User: The target is an archaeal thioredoxin family protein.
Target sequence: MKDIKIKVVGPQNPCKRCKATKSVVEEAVHQHFTSAQQEHITITHVDVSAPETIEAYGLLDTPAVVINDTIVSEGEIPKTDYIKRKLLEFHE
Starting antibody Fv, numbered sequentially along each chain: VH: EVQLQESGTELVKPGASVKISCKASGYTFTGHIVHWVKQRPEQGLEWIGYIDEQSGEAKYNEKFKVKATLTADQSSSTAYMQLNSLTSEDSAVYFCKRRDSKNPSVEYWGQGTTLTVSS VL: DIELTQSPSSLSASLGGKVTITCKASQDIHKIIGWYQHKPGKGPRLLIHYASSLMPGIPSRFRGSGSGRDYSFSISNLEGGDIATYYCLQPFDGSTFGGGTKLEIK

Here is the predicted structure of the unmutated complex.
Amino acid sequence: MKDIKIKVVGPQNPCKRCKATKSVVEEAVHQHFTSAQQEHITITHVDVSAPETIEAYGLLDTPAVVINDTIVSEGEIPKTDYIKRKLLEFHE
Amino acid sequence: EVQLQESGTELVKPGASVKISCKASGYTFTGHIVHWVKQRPEQGLEWIGYIDEQSGEAKYNEKFKVKATLTADQSSSTAYMQLNSLTSEDSAVYFCKRRDSKNPSVEYWGQGTTLTVSS
Amino acid sequence: DIELTQSPSSLSASLGGKVTITCKASQDIHKIIGWYQHKPGKGPRLLIHYASSLMPGIPSRFRGSGSGRDYSFSISNLEGGDIATYYCLQPFDGSTFGGGTKLEIK
Repeated sequence: MKDIKIKVVGPQNPCKRCKATKSVVEEAVHQHFTSAQQEHITITHVDVSAPETIEAYGLLDTPAVVINDTIVSEGEIPKTDYIKRKLLEFHE
Repeated sequence: EVQLQESGTELVKPGASVKISCKASGYTFTGHIVHWVKQRPEQGLEWIGYIDEQSGEAKYNEKFKVKATLTADQSSSTAYMQLNSLTSEDSAVYFCKRRDSKNPSVEYWGQGTTLTVSS
Repeated sequence: DIELTQSPSSLSASLGGKVTITCKASQDIHKIIGWYQHKPGKGPRLLIHYASSLMPGIPSRFRGSGSGRDYSFSISNLEGGDIATYYCLQPFDGSTFGGGTKLEIK
């Protein structure tokens, strides 16, 4: 299985919407992937203001979700089903 | 060079609907997210929502959730915004925006579509 | 929602002069603020991000500063091409624009 790196982008001290977004991503991963597959999936919080984040993604509207360097949502909490469908695109 | 070409200026009557288009050309691998922004002279800029052009899924600013419907045609790289039940408050310039897929700090904006709702 | 209070709503200044625009957020946005220039007939252009960082190709006579809730944007050595409406934008939580500042050069 190909590695999937999920970044939940927000302020260093995450707001309620950023925490909610991370929970949505975690739920999508747990509902759809086996324990063995989940070993290939990482979920991290990334500081929107960090120099490396700005260099990579520019000025993101937070909360944002980035999967393998593709921005899949920004500015709103995504739906769990949407994240599941996006993860299938990267699984292959 | 990436370009976003919007549909032309629209003059419509109150109560009607209008569909504005935003066609991307240039890179074949532009990002999937297309944002829509409303501009009025005395109200400034307002974010309407975005659509994931690949999946067809949209997210809206709550203020626009009933007014606007976002759709996309992936095969033609064209995003659409339909505005319903038009009133004079909908008279504005409407922009689409995309991020560069290789350097998302670079933004591309359409030229704007002027909508005039008059009775 | 985070509100941005942008001041002033309009400015009139002379060629070669300097203007300053302020933007106050309803809460700490940790320098996560951009400044856009909008000229009639064109799309908005991002000039500054992260409070003070210039976008590529933007002249250094455009400057931004601030932290917390209080941010400033200035234009020095004003040129006729600077006639525009300027907006602050916070993308820290969602997306909110300031009310805009119309700049005229006399």

Reply: The structures and binding effects here are model predictions, so experiments could show something different.

User: What happens in the first trial, light G34Q?

Reply: It underperforms the parent sequence in silico by a wide margin. Light Gly34, in CDR-L1, only grazes target Leu59, and with glutamine the complex can't be modelled reliably. There may be no room for a long polar side chain beside that leucine.

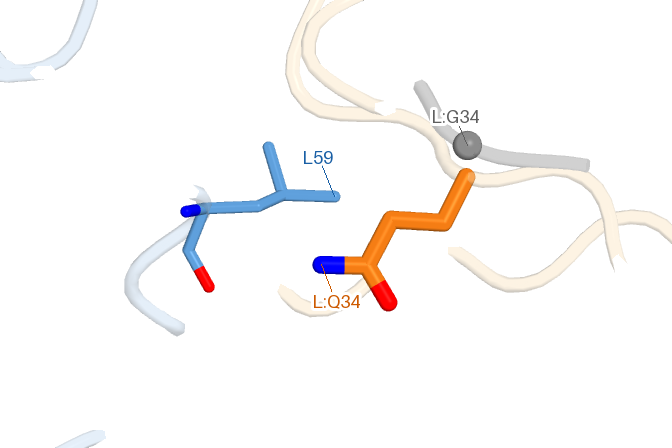
Light G34Q overlaid on the earlier pose near target Leu59, with the old residue gray, the new one orange and the target blue. In every panel, a dashed line is a polar contact in that particular model; some don't hold up in repeat predictions, and the text doesn't count them.

User: What about light F92L, in CDR-L3?

Reply: It matches the parent sequence in silico. Leucine rests against target Pro11 as phenylalanine does, though the backbone hydrogen bond to target Thr62 disappears. A nonaromatic side chain seems enough to cover that proline.

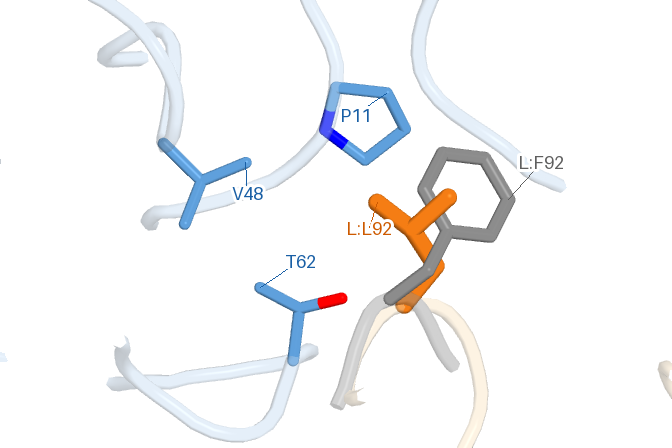
Light F92L with target Pro11, Val48 and Thr62.

User: How does heavy D52G fare?

Reply: This edit underperforms in silico. Heavy Asp52, in CDR-H2, lies against target Tyr82, hydrogen-bonds to it and forms a salt bridge with target Lys86. Glycine merely brushes target Glu76, and the antibody settles differently, gaining CDR-H1 contacts but losing others, including the bond from heavy Gln54 to target Lys86. The carboxylate probably helps anchor the loop to this helix.

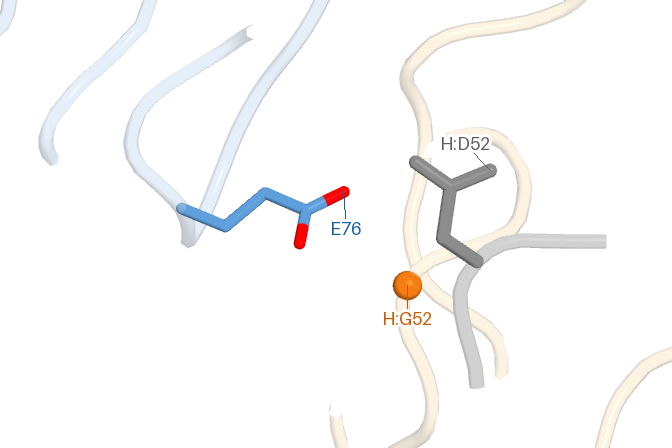
Heavy D52G near target Glu76, with the earlier binder overlaid on the new pose.

User: And heavy I33W, in CDR-H1?

Reply: In silico, it underperforms badly. Heavy Ile33 sits loosely beside target Ile71, Val72 and Tyr82, while tryptophan yields no trustworthy binding arrangement. Its rigid double ring is probably too large for the space.

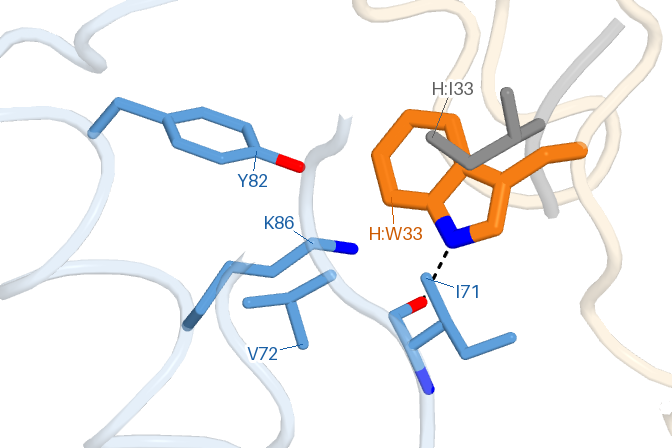
Heavy I33W with target Ile71, Val72, Tyr82 and Lys86.

User: What does heavy I33L do?

Reply: It outperforms the parent sequence in silico and is carried forward. Leucine nestles against Val72 and Ser73 on a target strand, where isoleucine has only a glancing hold. Heavy His32 also gains a hydrogen bond to target Lys86, and heavy Tyr50 one to the backbone of target Glu74. The two residues are the same size, so branching farther from the backbone likely improves the fit.

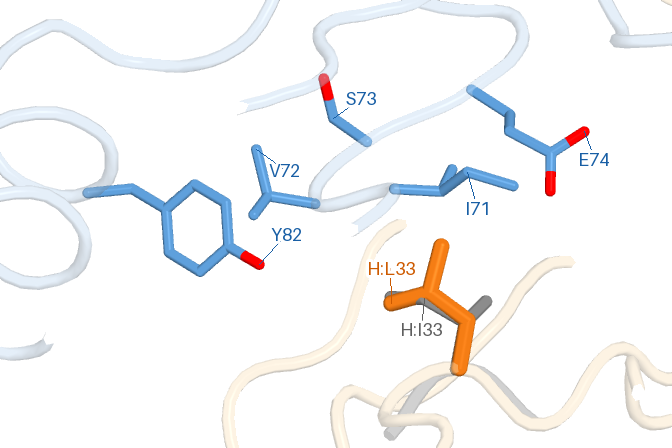
Heavy I33L with target Ile71, Val72, Ser73, Glu74 and Tyr82.

User: Next is heavy S105K, in CDR-H3.

Reply: The variant is level with the parent sequence in silico. Serine skims the target from Ile54 to Gly58, whereas lysine reaches target Glu55 and forms a salt bridge. Water and the cost of ordering a flexible lysine may offset that attraction.

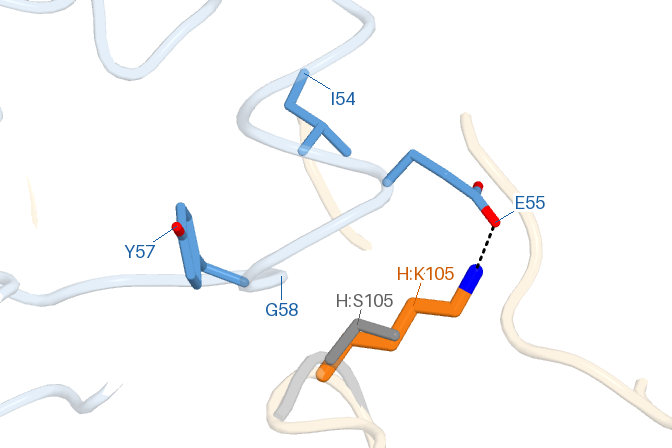
Heavy S105K with target Ile54, Glu55, Tyr57 and Gly58.

User: What about its neighbour, with heavy P104L?

Reply: There is no real change in silico. Proline and leucine both lean on target Tyr57 and Ile71, although the variant drops the bond between heavy His32 and target Lys86. Either nonpolar side chain appears to suit this patch.

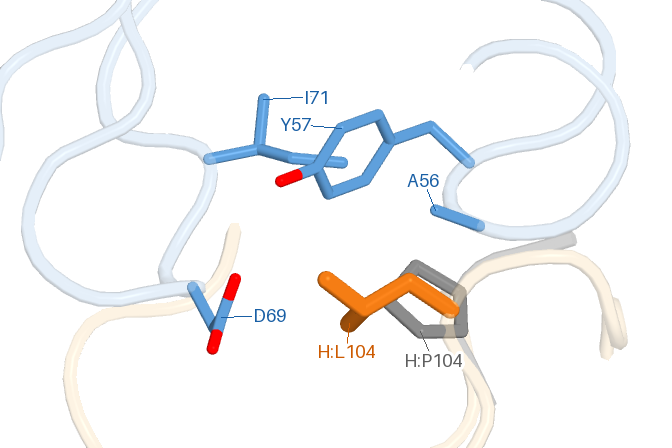
Heavy P104L with target Ala56, Tyr57, Asp69 and Ile71.

User: How does light P91A, in CDR-L3, turn out?

Reply: Alanine outperforms proline in silico, and this variant becomes the parent sequence. Both residues touch target Leu59 and Asp61 and hydrogen-bond through their backbone to target Thr62, so the contacts don't explain the gain. Removing the proline ring might let the loop sit more comfortably.

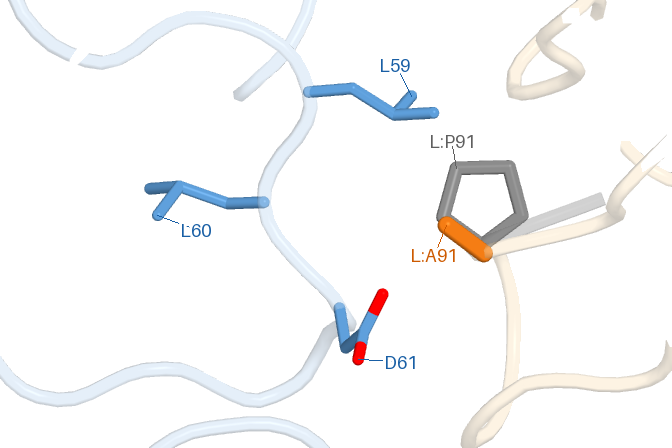
Light P91A with target Leu59, Leu60 and Asp61.

User: And light A91Y?

Reply: It ties with the parent sequence in silico, so alanine stays. Tyrosine keeps target Leu59 and reaches target Val48, but gives up target Asp61 and the bond to the main chain of target Thr62. Nearby, light Met55 picks up target Ile54 as light Tyr50 lets go of it, and light His49 loses target Gly58 and Leu59. The gains and losses may cancel.

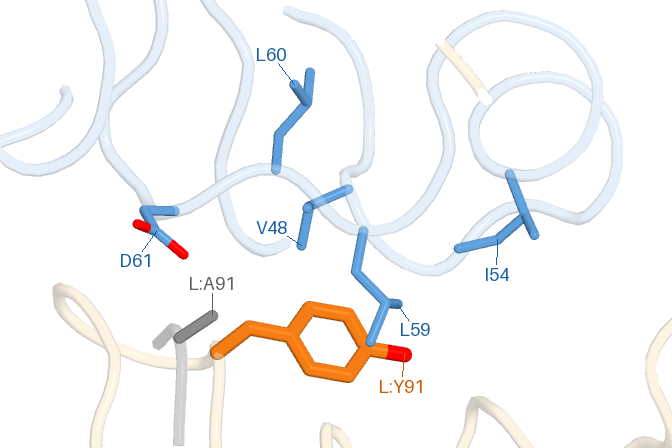
Light A91Y with target Val48, Ile54, Leu59, Leu60 and Asp61.

User: What happens with light S95R, in the same loop?

Reply: This one outperforms in silico by a large margin and joins the parent sequence. Serine hardly reaches target Asp61. Arginine forms salt bridges with target Asp61 and Glu76, lies along target Gly75 and hydrogen-bonds to the backbone of target Glu74. Heavy Tyr50 also gains contacts with target Ser73 and Glu76. A long, positively charged side chain that donates hydrogen bonds in several directions seems well suited to this acidic cluster.

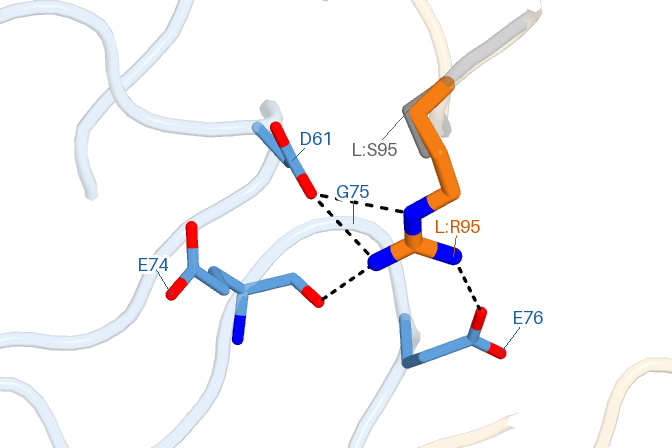
Light S95R with target Asp61, Glu74, Gly75 and Glu76.

User: With that arginine in place, what does light A91V do?

Reply: Valine performs on a par with alanine in silico and isn't kept. Alanine now rests only on target Leu59, while valine adds target Leu60 and Asp61 and preserves the hydrogen bonds to target Thr62. The extra contact brings no predicted advantage.

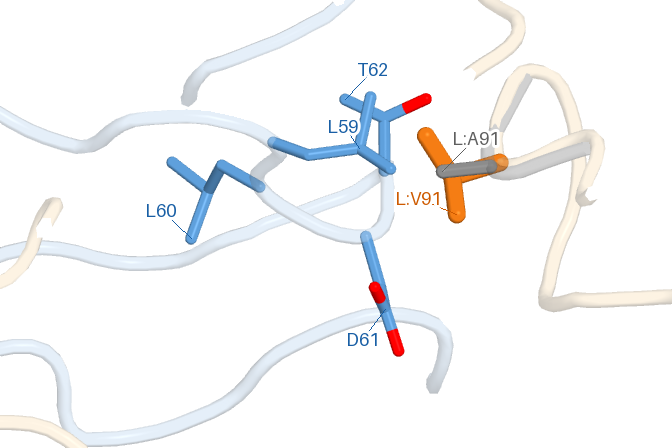
Light A91V with target Leu59, Leu60, Asp61 and Thr62.

User: What about light A91F?

Reply: Phenylalanine underperforms sharply in silico. It contacts target Leu59 and Asp61 but retains only part of the hydrogen bonding to target Thr62. Heavy Tyr50 loses contacts with target Ser73 and Glu74, and heavy Arg99 loses target Leu60. Size alone can't explain this, since tyrosine is tolerated before light Arg95 arrives. The ring may disturb the network that forms with that arginine.

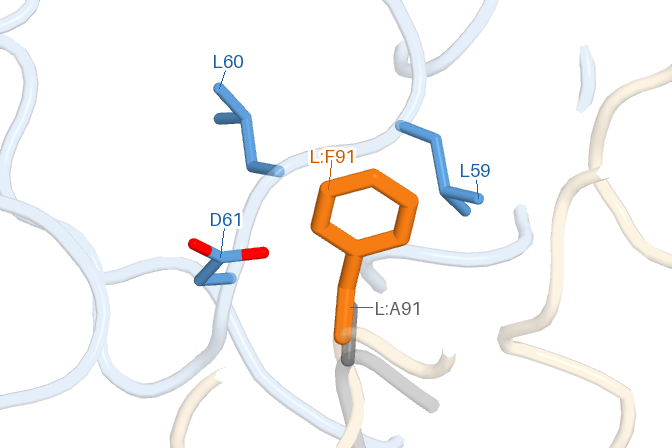
Light A91F with target Leu59, Leu60 and Asp61.

User: And light A91I?

Reply: It also underperforms the parent sequence heavily in silico. Isoleucine touches target Leu59, Leu60 and Asp61, just as valine does, but its backbone no longer bonds to target Thr62. Heavy Tyr50 loses target Glu76, and heavy Lys59 its bond to target Ile77. The additional carbon may push the loop out of hydrogen-bonding position.

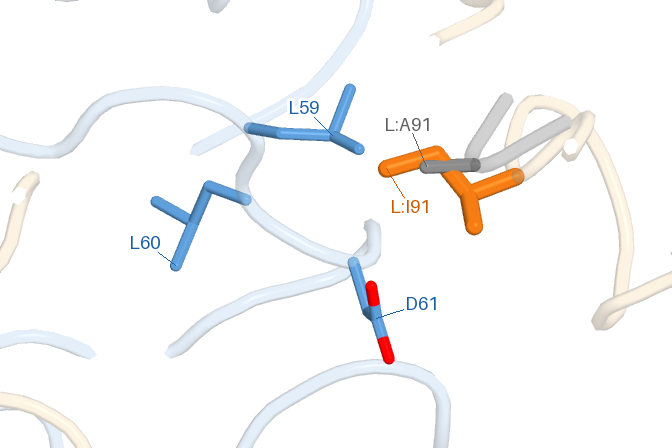
Light A91I with target Leu59, Leu60 and Asp61.

User: How does heavy Q54S, in CDR-H2, compare?

Reply: In silico, it comes out even. Glutamine hydrogen-bonds to target Lys86 and Glu89, and the shorter serine reaches only the lysine. The bond to the glutamate apparently contributes little.

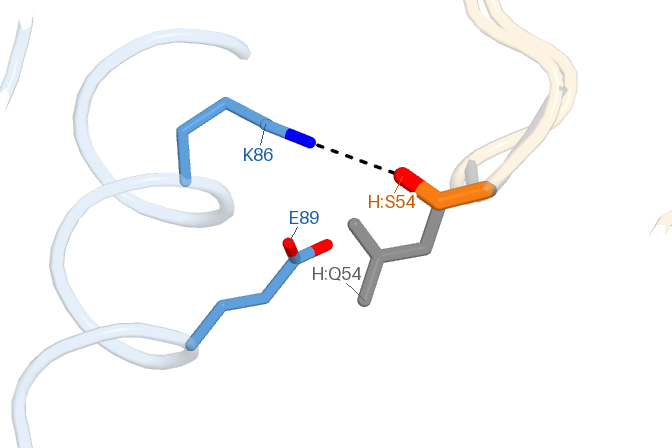
Heavy Q54S with target Lys86 and Glu89.

User: What does light F92Y change?

Reply: The result in silico is essentially unchanged. Tyrosine keeps phenylalanine's contact with target Pro11 and its backbone bond to target Thr62, and the added hydroxyl finds no steady partner on the target.

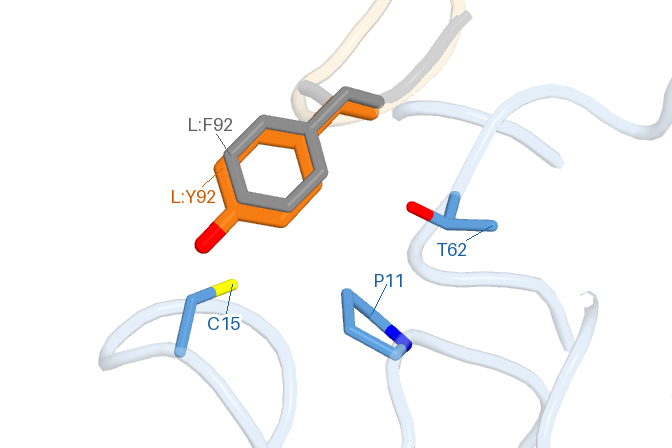
Light F92Y with target Pro11, Cys15 and Thr62.

User: And heavy L33F?

Reply: It underperforms severely in silico. Phenylalanine keeps leucine's contacts with target Val72 and Ser73 and adds target Glu74. However, heavy His35 loses that glutamate, heavy Trp47 loses target Glu76, and heavy Tyr50 trades its hydrogen bond to target Ser73 for one to Glu76. Together with the tryptophan result, this suggests that an aromatic ring here crowds its neighbours.

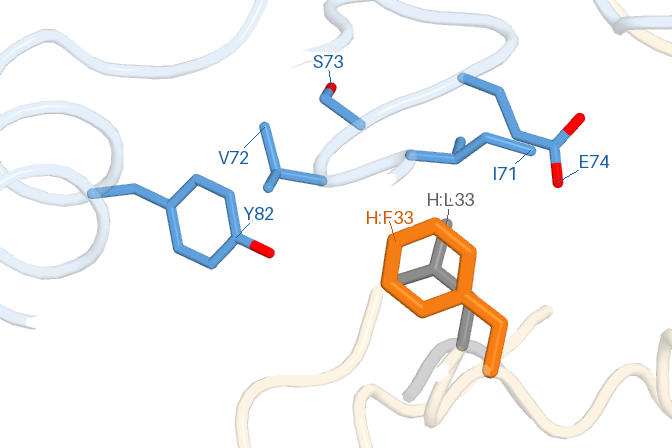
Heavy L33F with target Ile71, Val72, Ser73, Glu74 and Tyr82.

User: What about heavy G31S, in CDR-H1?

Reply: It makes no appreciable difference in silico. Neither glycine nor serine stays in contact with the target, which probably explains why.

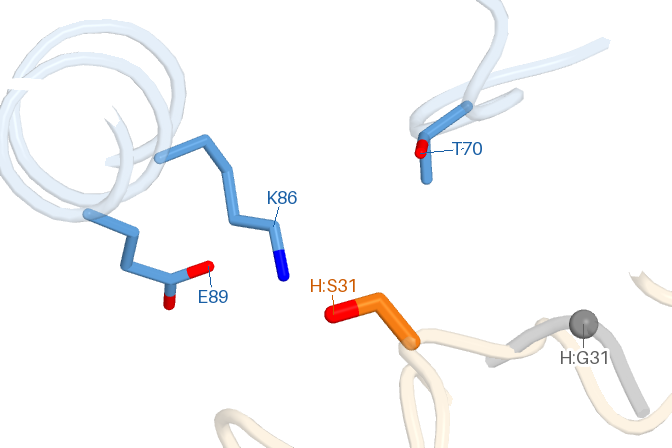
Heavy G31S near target Thr70, Lys86 and Glu89, with the earlier binder overlaid on the new pose.

User: How does heavy Q54K do?

Reply: Lysine matches glutamine in silico. It replaces the hydrogen bonds to target Lys86 and Glu89 with a salt bridge to the glutamate, while heavy Arg99 gains a bond to the backbone of target Tyr57. Having target Lys86 nearby may offset the benefit of a positive charge.

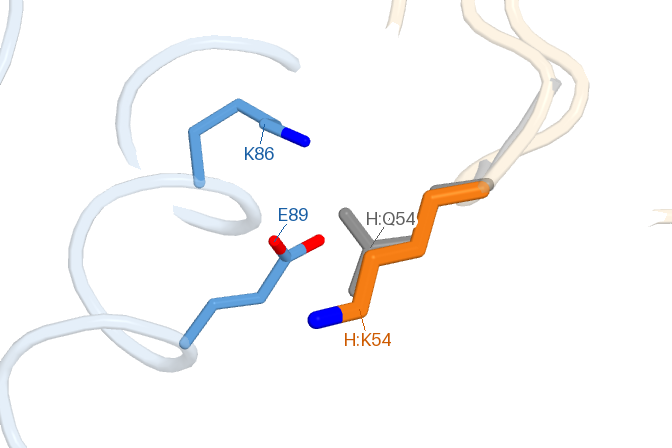
Heavy Q54K with target Lys86 and Glu89.

User: Which design is best overall?

Reply: The one combining heavy I33L with light P91A/S95R. It far outperforms the starting antibody in silico, and its interface is modelled with confidence.
Final sequence: VH: EVQLQESGTELVKPGASVKISCKASGYTFTGHLVHWVKQRPEQGLEWIGYIDEQSGEAKYNEKFKVKATLTADQSSSTAYMQLNSLTSEDSAVYFCKRRDSKNPSVEYWGQGTTLTVSS VL: DIELTQSPSSLSASLGGKVTITCKASQDIHKIIGWYQHKPGKGPRLLIHYASSLMPGIPSRFRGSGSGRDYSFSISNLEGGDIATYYCLQAFDGRTFGGGTKLEIK

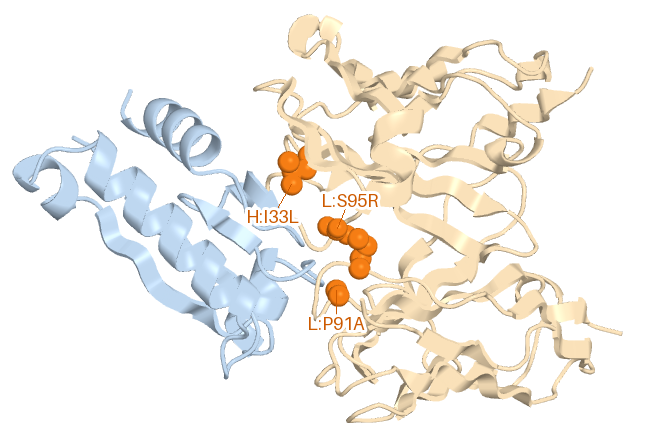
The final complex, with the target pale blue, the antibody pale orange and the side chains that differ from the start as orange spheres.

User: So what does this target want from a binder?

Reply: The predictions favor positive charge at its acidic cluster. Arginine at light 95, the largest gain, bridges target Asp61 and Glu76, while heavy Arg99, His35 and Tyr50 engage target Glu74. At the helix carrying target Tyr82, Arg85 and Lys86, the modelled partners include the acidic heavy Asp52 and Glu57, and trading that aspartate for glycine is unfavorable.

They also favor a close fit over bulk: leucine at heavy 33 against target Val72 and Ser73, and alanine or valine at light 91, where the backbone can bond to target Thr62. Nonpolar side chains suit heavy 104, against target Tyr57 and Ile71, and light 92, against target Pro11, with some freedom of choice.

The predictions argue against tryptophan or phenylalanine at heavy 33, glutamine in place of light Gly34, and phenylalanine or isoleucine at light 91 alongside light Arg95. Extra salt bridges from heavy 54 or 105 bring no predicted gain, so added charge appears most useful where the target's acidic residues gather.